# Tuning a minibinder against an acyl carrier protein

A methionine, flexible and greasy, sits beside two leucines on a helix of the target, an acyl carrier protein from a Gemmatimonadales bacterium. Serines, asparagines and a few charged residues give the site a polar side as well.

Target sequence: MGDESRISSRVRQLLAQVLDVPPDSIGPGFSADSTGGWTSLNHLMLVSQLESEFEVVFSNQEIGELTSFTAIIEALGRRLDAGT

Starting minibinder, 93 residues: SSPAEYYRSKFERMQGFKKDAVEEGDLRKLEKLLRFVEEQHAKVRAAAEKLKDADPDSEEVRSMQRLAEEMAEFISELERAIERLRRERRRRQ

Predicted structure:
Amino acid sequence: MGDESRISSRVRQLLAQVLDVPPDSIGPGFSADSTGGWTSLNHLMLVSQLESEFEVVFSNQEIGELTSFTAIIEALGRRLDAGT
Amino acid sequence: SSPAEYYRSKFERMQGFKKDAVEEGDLRKLEKLLRFVEEQHAKVRAAAEKLKDADPDSEEVRSMQRLAEEMAEFISELERAIERLRRERRRRQ
Repeated sequence: MGDESRISSRVRQLLAQVLDVPPDSIGPGFSADSTGGWTSLNHLMLVSQLESEFEVVFSNQEIGELTSFTAIIEALGRRLDAGT
Repeated sequence: SSPAEYYRSKFERMQGFKKDAVEEGDLRKLEKLLRFVEEQHAKVRAAAEKLKDADPDSEEVRSMQRLAEEMAEFISELERAIERLRRERRRRQ
């Protein structure tokens, strides 16, 4: 029983906390290119918190691709589905 | 990659962020980094204890323990840098 809205909600909260922005400001177009607060330090912190929250370990290639709200949700969706 | 390699790679990036933040005089970035390193240090220590329970004589345990010691020293360095910048701000004000 997958729940994309549950993953989406958790990711939104993590992004808001790490980037210090309101959760309501994070929509489908939210990305490192669309916000000034997505620094390299914040990216490292975000990836680490995603790994802890969802109990996954991203590859170095995946880390470089986790640069938008939708990319993160898609990567987590694949990982959690494959983990069954 | 091994747990030690994973955490050491992240630690090396944290050290680079400290250099940048000190050069910029960016106190907020240093304070944020300190909290993150403290969290990672706790995870490294917990992971080392788990590995030690399974194989106490492994090189992986020793590598994780050495990393934890290096991270503790780095935390002290961050605390000193933060205190230095806080004192400088008080003098300027």

All structures and outcomes here are computer predictions, reflecting a model's view of the interface and not a measurement. Each variant carries mutations in the binder and is compared with its parent, the best design so far. The first parent is the starting design, which the model cannot place reliably on the target.

## 1. What does F36M do?

It ranks lower than the parent. Methionine replaces a rigid aromatic ring on binder helix 2 with a flexible chain that is still hydrophobic. Neither design has a dependable pose, so no particular contact explains the loss.

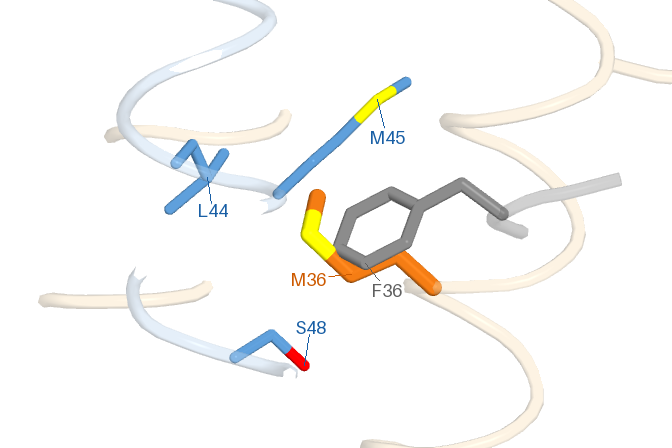
F36M near target L44, M45 and S48, with the old side chain gray, the new one orange and target residues blue. Each close-up shows one of several predicted models, with close polar atoms joined by dashes; only those that persist from model to model count as bonds in the text.

## 2. How does R13D/L33E fare?

The predicted effect is negative. R13D reverses a charge on helix 1, and L33E puts an acid in place of a hydrophobic residue on helix 2. Extra negative charge may suit this acidic target poorly, though there is no trustworthy pose to check that against.

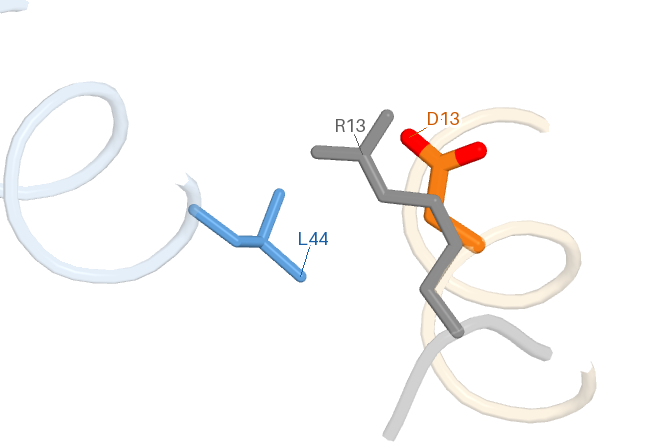
R13D, shown with target L44.

## 3. What comes of M14Q/K43I?

This variant scores below the parent. Helix 1 trades methionine for a polar amide, while helix 2 trades lysine for a branched hydrocarbon. The binder's placement stays uncertain, and either mutation could be responsible.

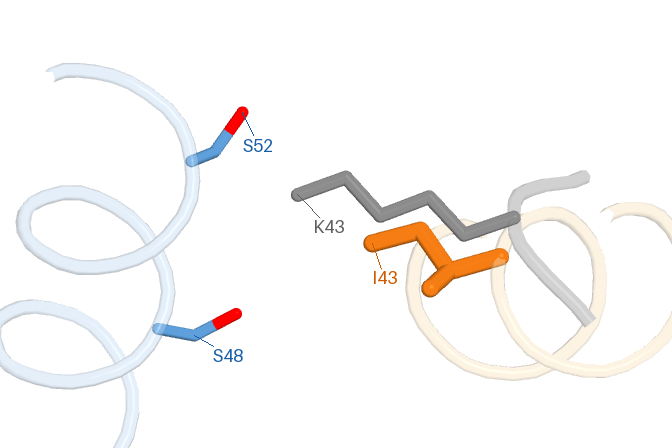
K43I, shown with target S48 and S52.

## 4. How does F36L compare?

It gives a predicted loss. Leucine is hydrophobic and favors helices, so those qualities alone appear not to replace what phenylalanine offers at binder position 36.

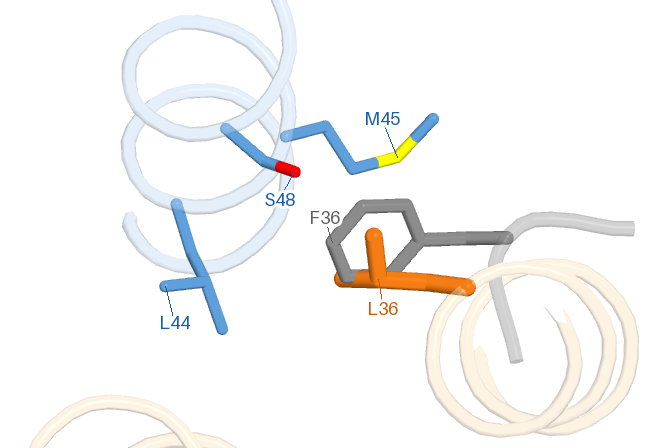
F36L with target L44, M45 and S48.

## 5. What happens with K29V/F36L?

The pair ranks lower. Alongside the leucine just tried, helix 2 loses a positive charge and gains valine, a poorer helix former. That does not rescue F36L, and the binding arrangement remains unresolved.

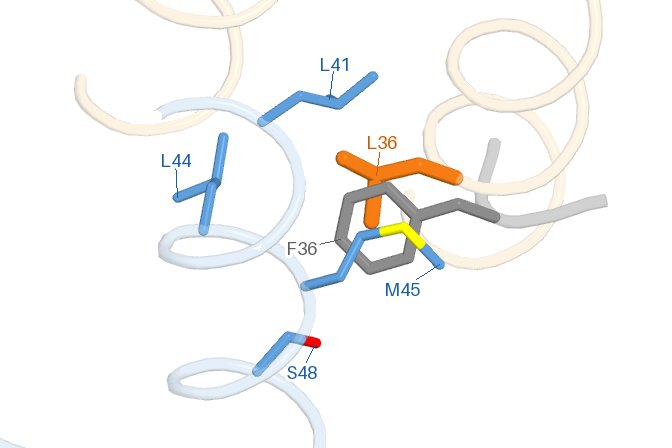
F36L with target L41, L44, M45 and S48.

## 6. Where does F36M/K43H rank?

It falls below the parent. Histidine is shorter than lysine and mostly uncharged at neutral pH. Because F36M is unfavorable alone and no reliable contacts emerge, the histidine's own effect is unknown.

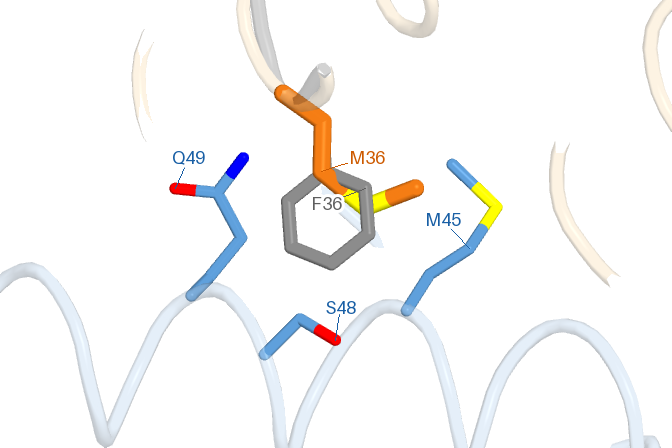
F36M with target M45, S48 and Q49, the old binder laid onto the new pose.

## 7. What is the effect of R28Q/K32T?

The modelled interaction gets weaker. Two positive side chains, a turn apart on helix 2, become neutral and polar. Reduced attraction to an acidic target is a possible cause, but neither design docks clearly enough to show it.

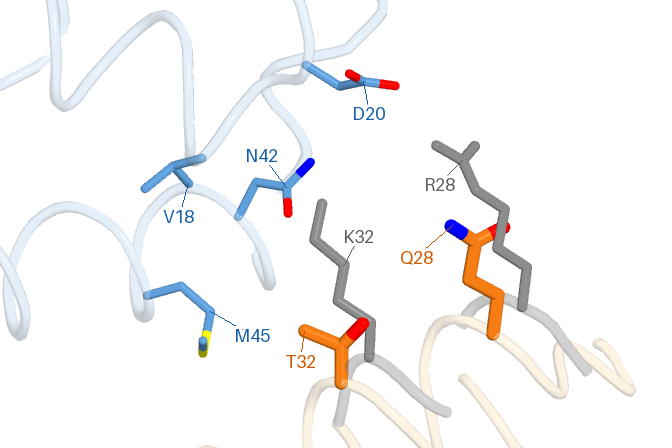
R28Q and K32T with target V18, D20, N42 and M45.

## 8. How does F36S fare?

The result is a predicted loss. Serine leaves a small hydroxyl group where the binder had a large nonpolar ring. The pose is still unsettled, but methionine, leucine and serine all trail phenylalanine, suggesting that its size or flat shape matters.

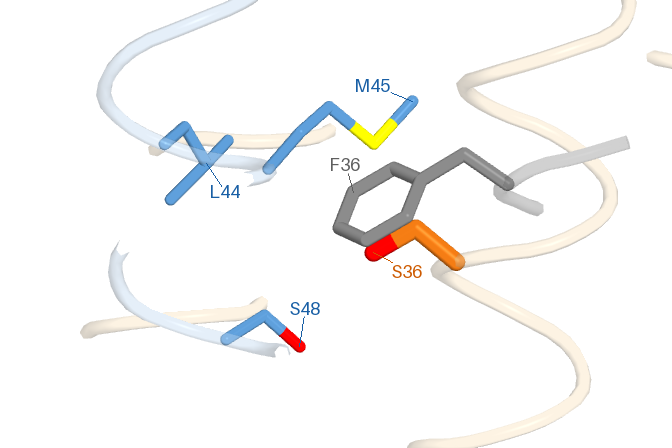
F36S with target L44, M45 and S48.

## 9. What does Q40K do?

It scores below the parent. A neutral amide on helix 2, able to donate and accept hydrogen bonds, becomes a longer, charged donor. No dependable contacts explain the result, but adding positive charge is evidently no general remedy.

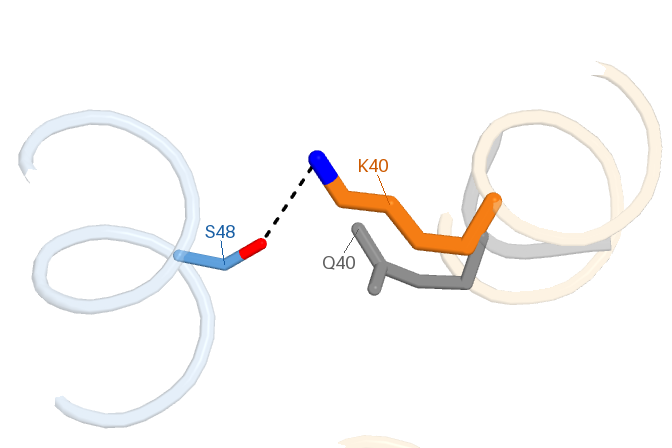
Q40K, shown with target S48.

## 10. How does L33F/F36L compare?

Its predicted effect is negative. The two mutations preserve composition while moving the ring about one turn along helix 2. The ring's location therefore seems to count, although the model again settles on no arrangement.

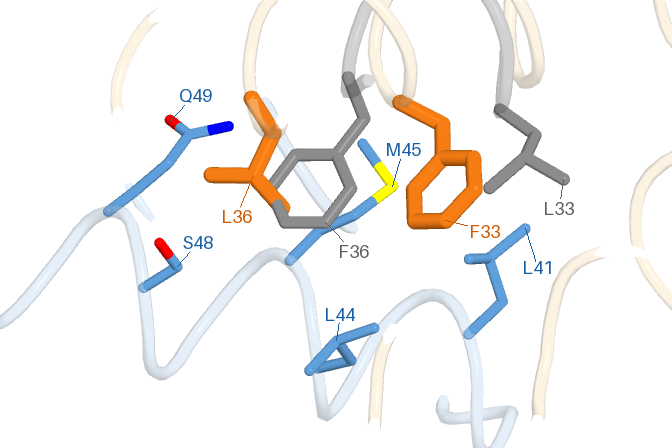
L33F and F36L with target L41, L44, M45, S48 and Q49.

## 11. What comes of R28M/F36G?

The variant ranks lower, so the starting design remains the parent. Helix 2 loses a charge at position 28 and its whole side chain at 36. Glycine may also loosen the helix, but without a credible pose the cause stays open.

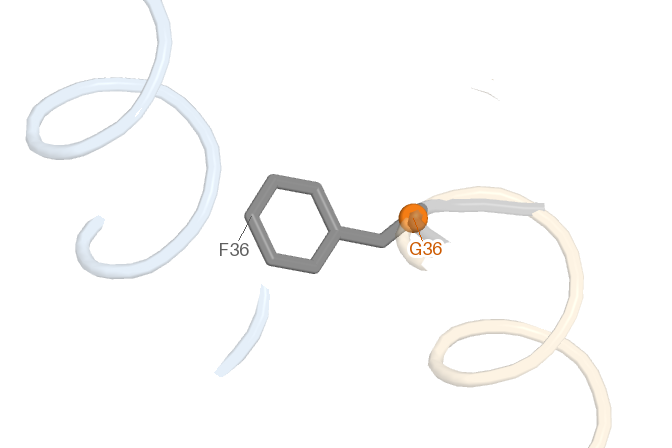
F36G, the old binder laid onto the new pose, with no target residue close enough to draw.

## 12. What happens with Y6N/F36V?

It ranks about level with the parent and is not kept. Both aromatic residues shrink, and the model now finds a pose: binder N6 on helix 1 rests against target loop residue S59, while binder V36 meets target M45.

Valine against methionine is a reasonable hydrophobic pairing. Y6N might be offsetting a cost at position 36, but neither mutation is tested alone.

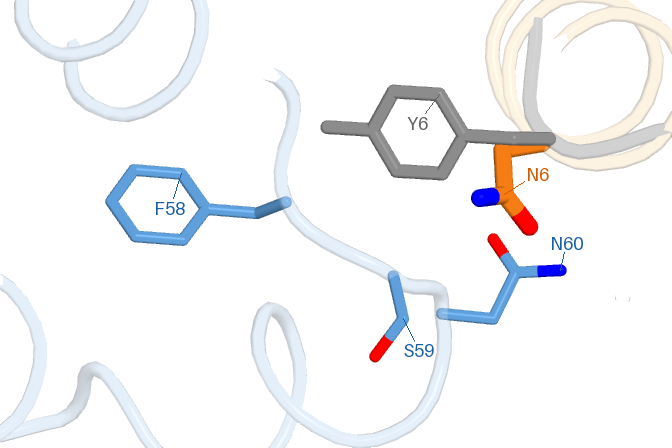
Y6N with target F58, S59 and N60, the old binder laid onto the new pose.

## 13. What is the effect of R13I?

Predicted binding is essentially unchanged, and the parent stays. Where the arginine had no definable contacts, the isoleucine on helix 1 lies against target S40 and L44. A nonpolar side chain suits that leucine, yet the contact brings no clear advantage.

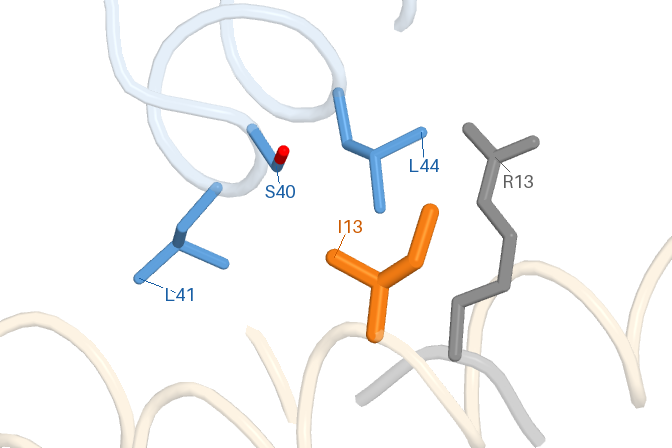
R13I with target S40, L41 and L44.

## 14. Where does F17I rank?

It ranks higher and becomes the new parent. With phenylalanine at this helix 1 position, the binder had no reliable placement. With isoleucine it docks, setting I17 against target S40 and L41.

The smaller, branched side chain plausibly fits beside the target's leucine more easily than a broad ring. As the only mutation, F17I earns the credit for the predicted gain.

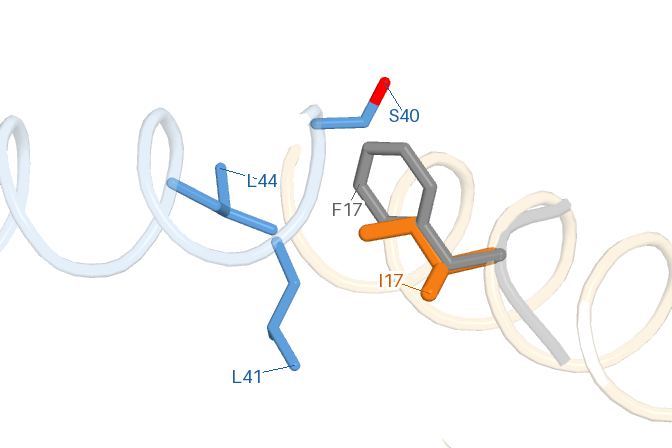
F17I with target S40, L41 and L44, the old binder laid onto the new pose.

## 15. How does Y6K/K32R fare?

The predicted gain is large, and both mutations join F17I in the parent. Binder Y6 had hydrogen-bonded to target E51 and leaned on E51 and V57. K6 instead hydrogen-bonds to the backbone of target V57 and lies along the loop from V57 through F58 to S59. Lysine's flexible chain and terminal donor seem suited to that loop, despite the like charge of target R79 nearby.

On helix 2, R32 keeps the old lysine's contact with target L41 and its hydrogen bond to N42, but no longer touches M45. Elsewhere, binder S9 exchanges a hydrogen bond to target N60 for close packing, and binder K10 gains contact with target I63. The rearrangement is mostly around helix 1, but the benefit cannot be assigned to either mutation alone.

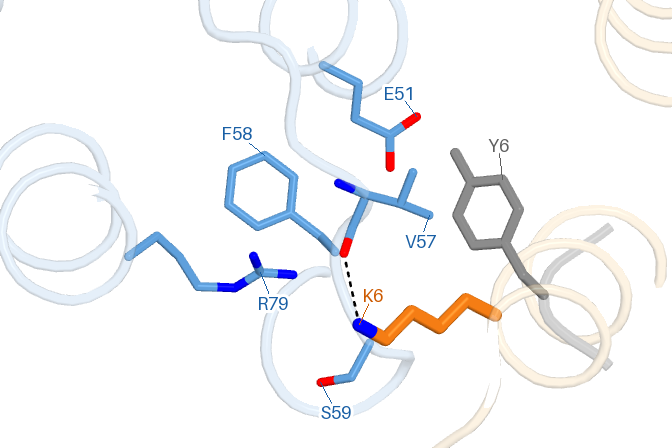
Y6K with target E51, V57, F58, S59 and R79.

## 16. What does K6E/K10I do?

The modelled interaction gets much weaker, and the variant is dropped. In the parent, binder K6 donates a hydrogen bond to the backbone of target V57, while binder K10 forms a salt bridge with target E51 and touches I63.

Glutamate cannot serve as that donor, isoleucine cannot pair with an acid, and the variant has no dependable pose. Losing either interaction could explain the fall. Any attraction between the new glutamate and target R79 is apparently too little to compensate.

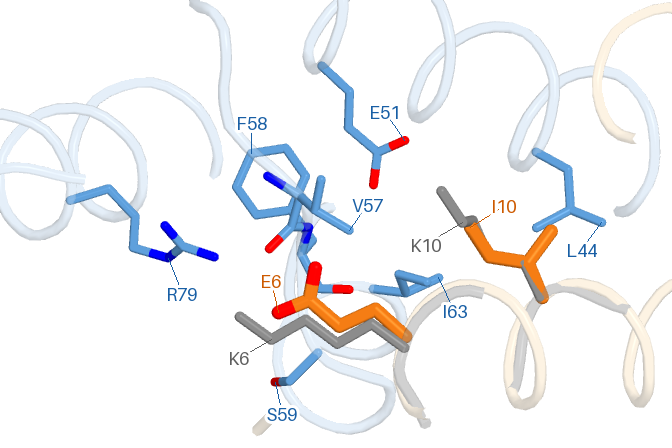
K6E and K10I with target L44, E51, V57, F58, S59, I63 and R79, the variant laid onto the parent's pose.

## 17. How does M14L/L33R compare?

It scores far below the parent, which is retained. Binder M14 only grazes target L44, and binder L33 only brushes target L41, yet the variant can no longer be placed reliably.

Such light contacts hardly explain so large a loss. Arginine may put a charge in nonpolar surroundings, or either mutation may disturb packing between the binder's own helices.

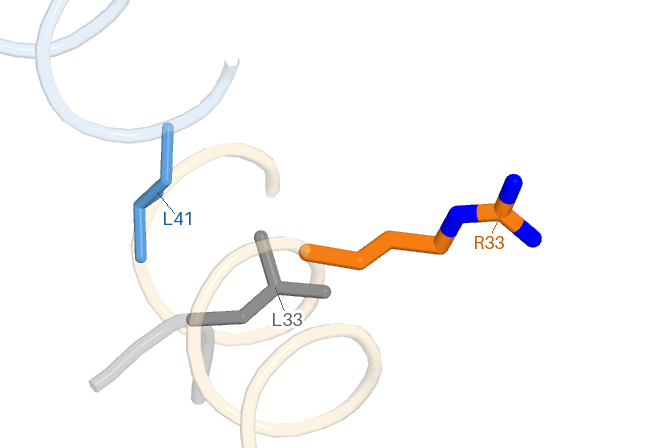
L33R with target L41, the variant laid onto the parent's pose.

## The resulting design and what the target wants

The best design is variant 15, carrying Y6K/F17I/K32R. It ranks far above the start, and its interface is predicted with confidence.

Final sequence: SSPAEKYRSKFERMQGIKKDAVEEGDLRKLERLLRFVEEQHAKVRAAAEKLKDADPDSEEVRSMQRLAEEMAEFISELERAIERLRRERRRRQ

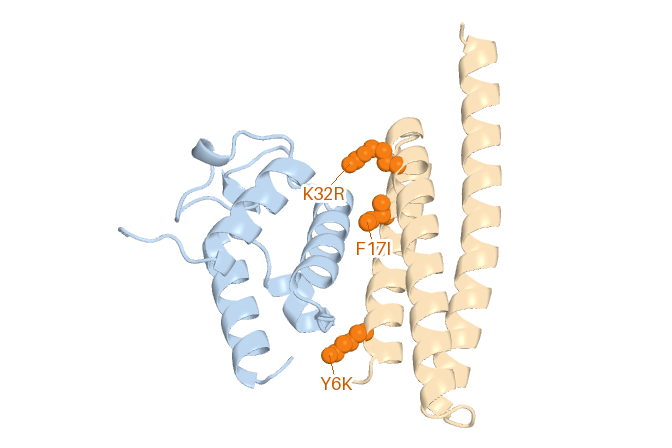
The whole final complex, target pale blue and binder pale orange, with side chains that differ from the start as orange spheres.

The predictions favor hydrophobic cover of the target's methionine and leucines, with attention to shape. At binder position 17 they prefer isoleucine to phenylalanine, and in the final complex it contacts target S40, L41 and L44. At position 36 they prefer phenylalanine, which spans target L44, M45 and S48, to every single replacement tried on the starting design.

Around this patch, the favored design uses long polar side chains. Binder K6 reaches the target's V57 backbone, K10 pairs with target E51, and R32 hydrogen-bonds to target N42. Binder Q40 and K43 both hydrogen-bond to target S48, and K43 also reaches target S52. Binder R13 bonds to target N60 while resting on L44 and I63, although isoleucine did about as well there in the starting design.

The predictions argue against shrinking binder F36 on its own or putting lysine at 40. With less certainty, because these mutations came in pairs, they also argue against acids at binder positions 6 and 13, losing the lysines at 10 and 43, and a charge of either sign in place of L33.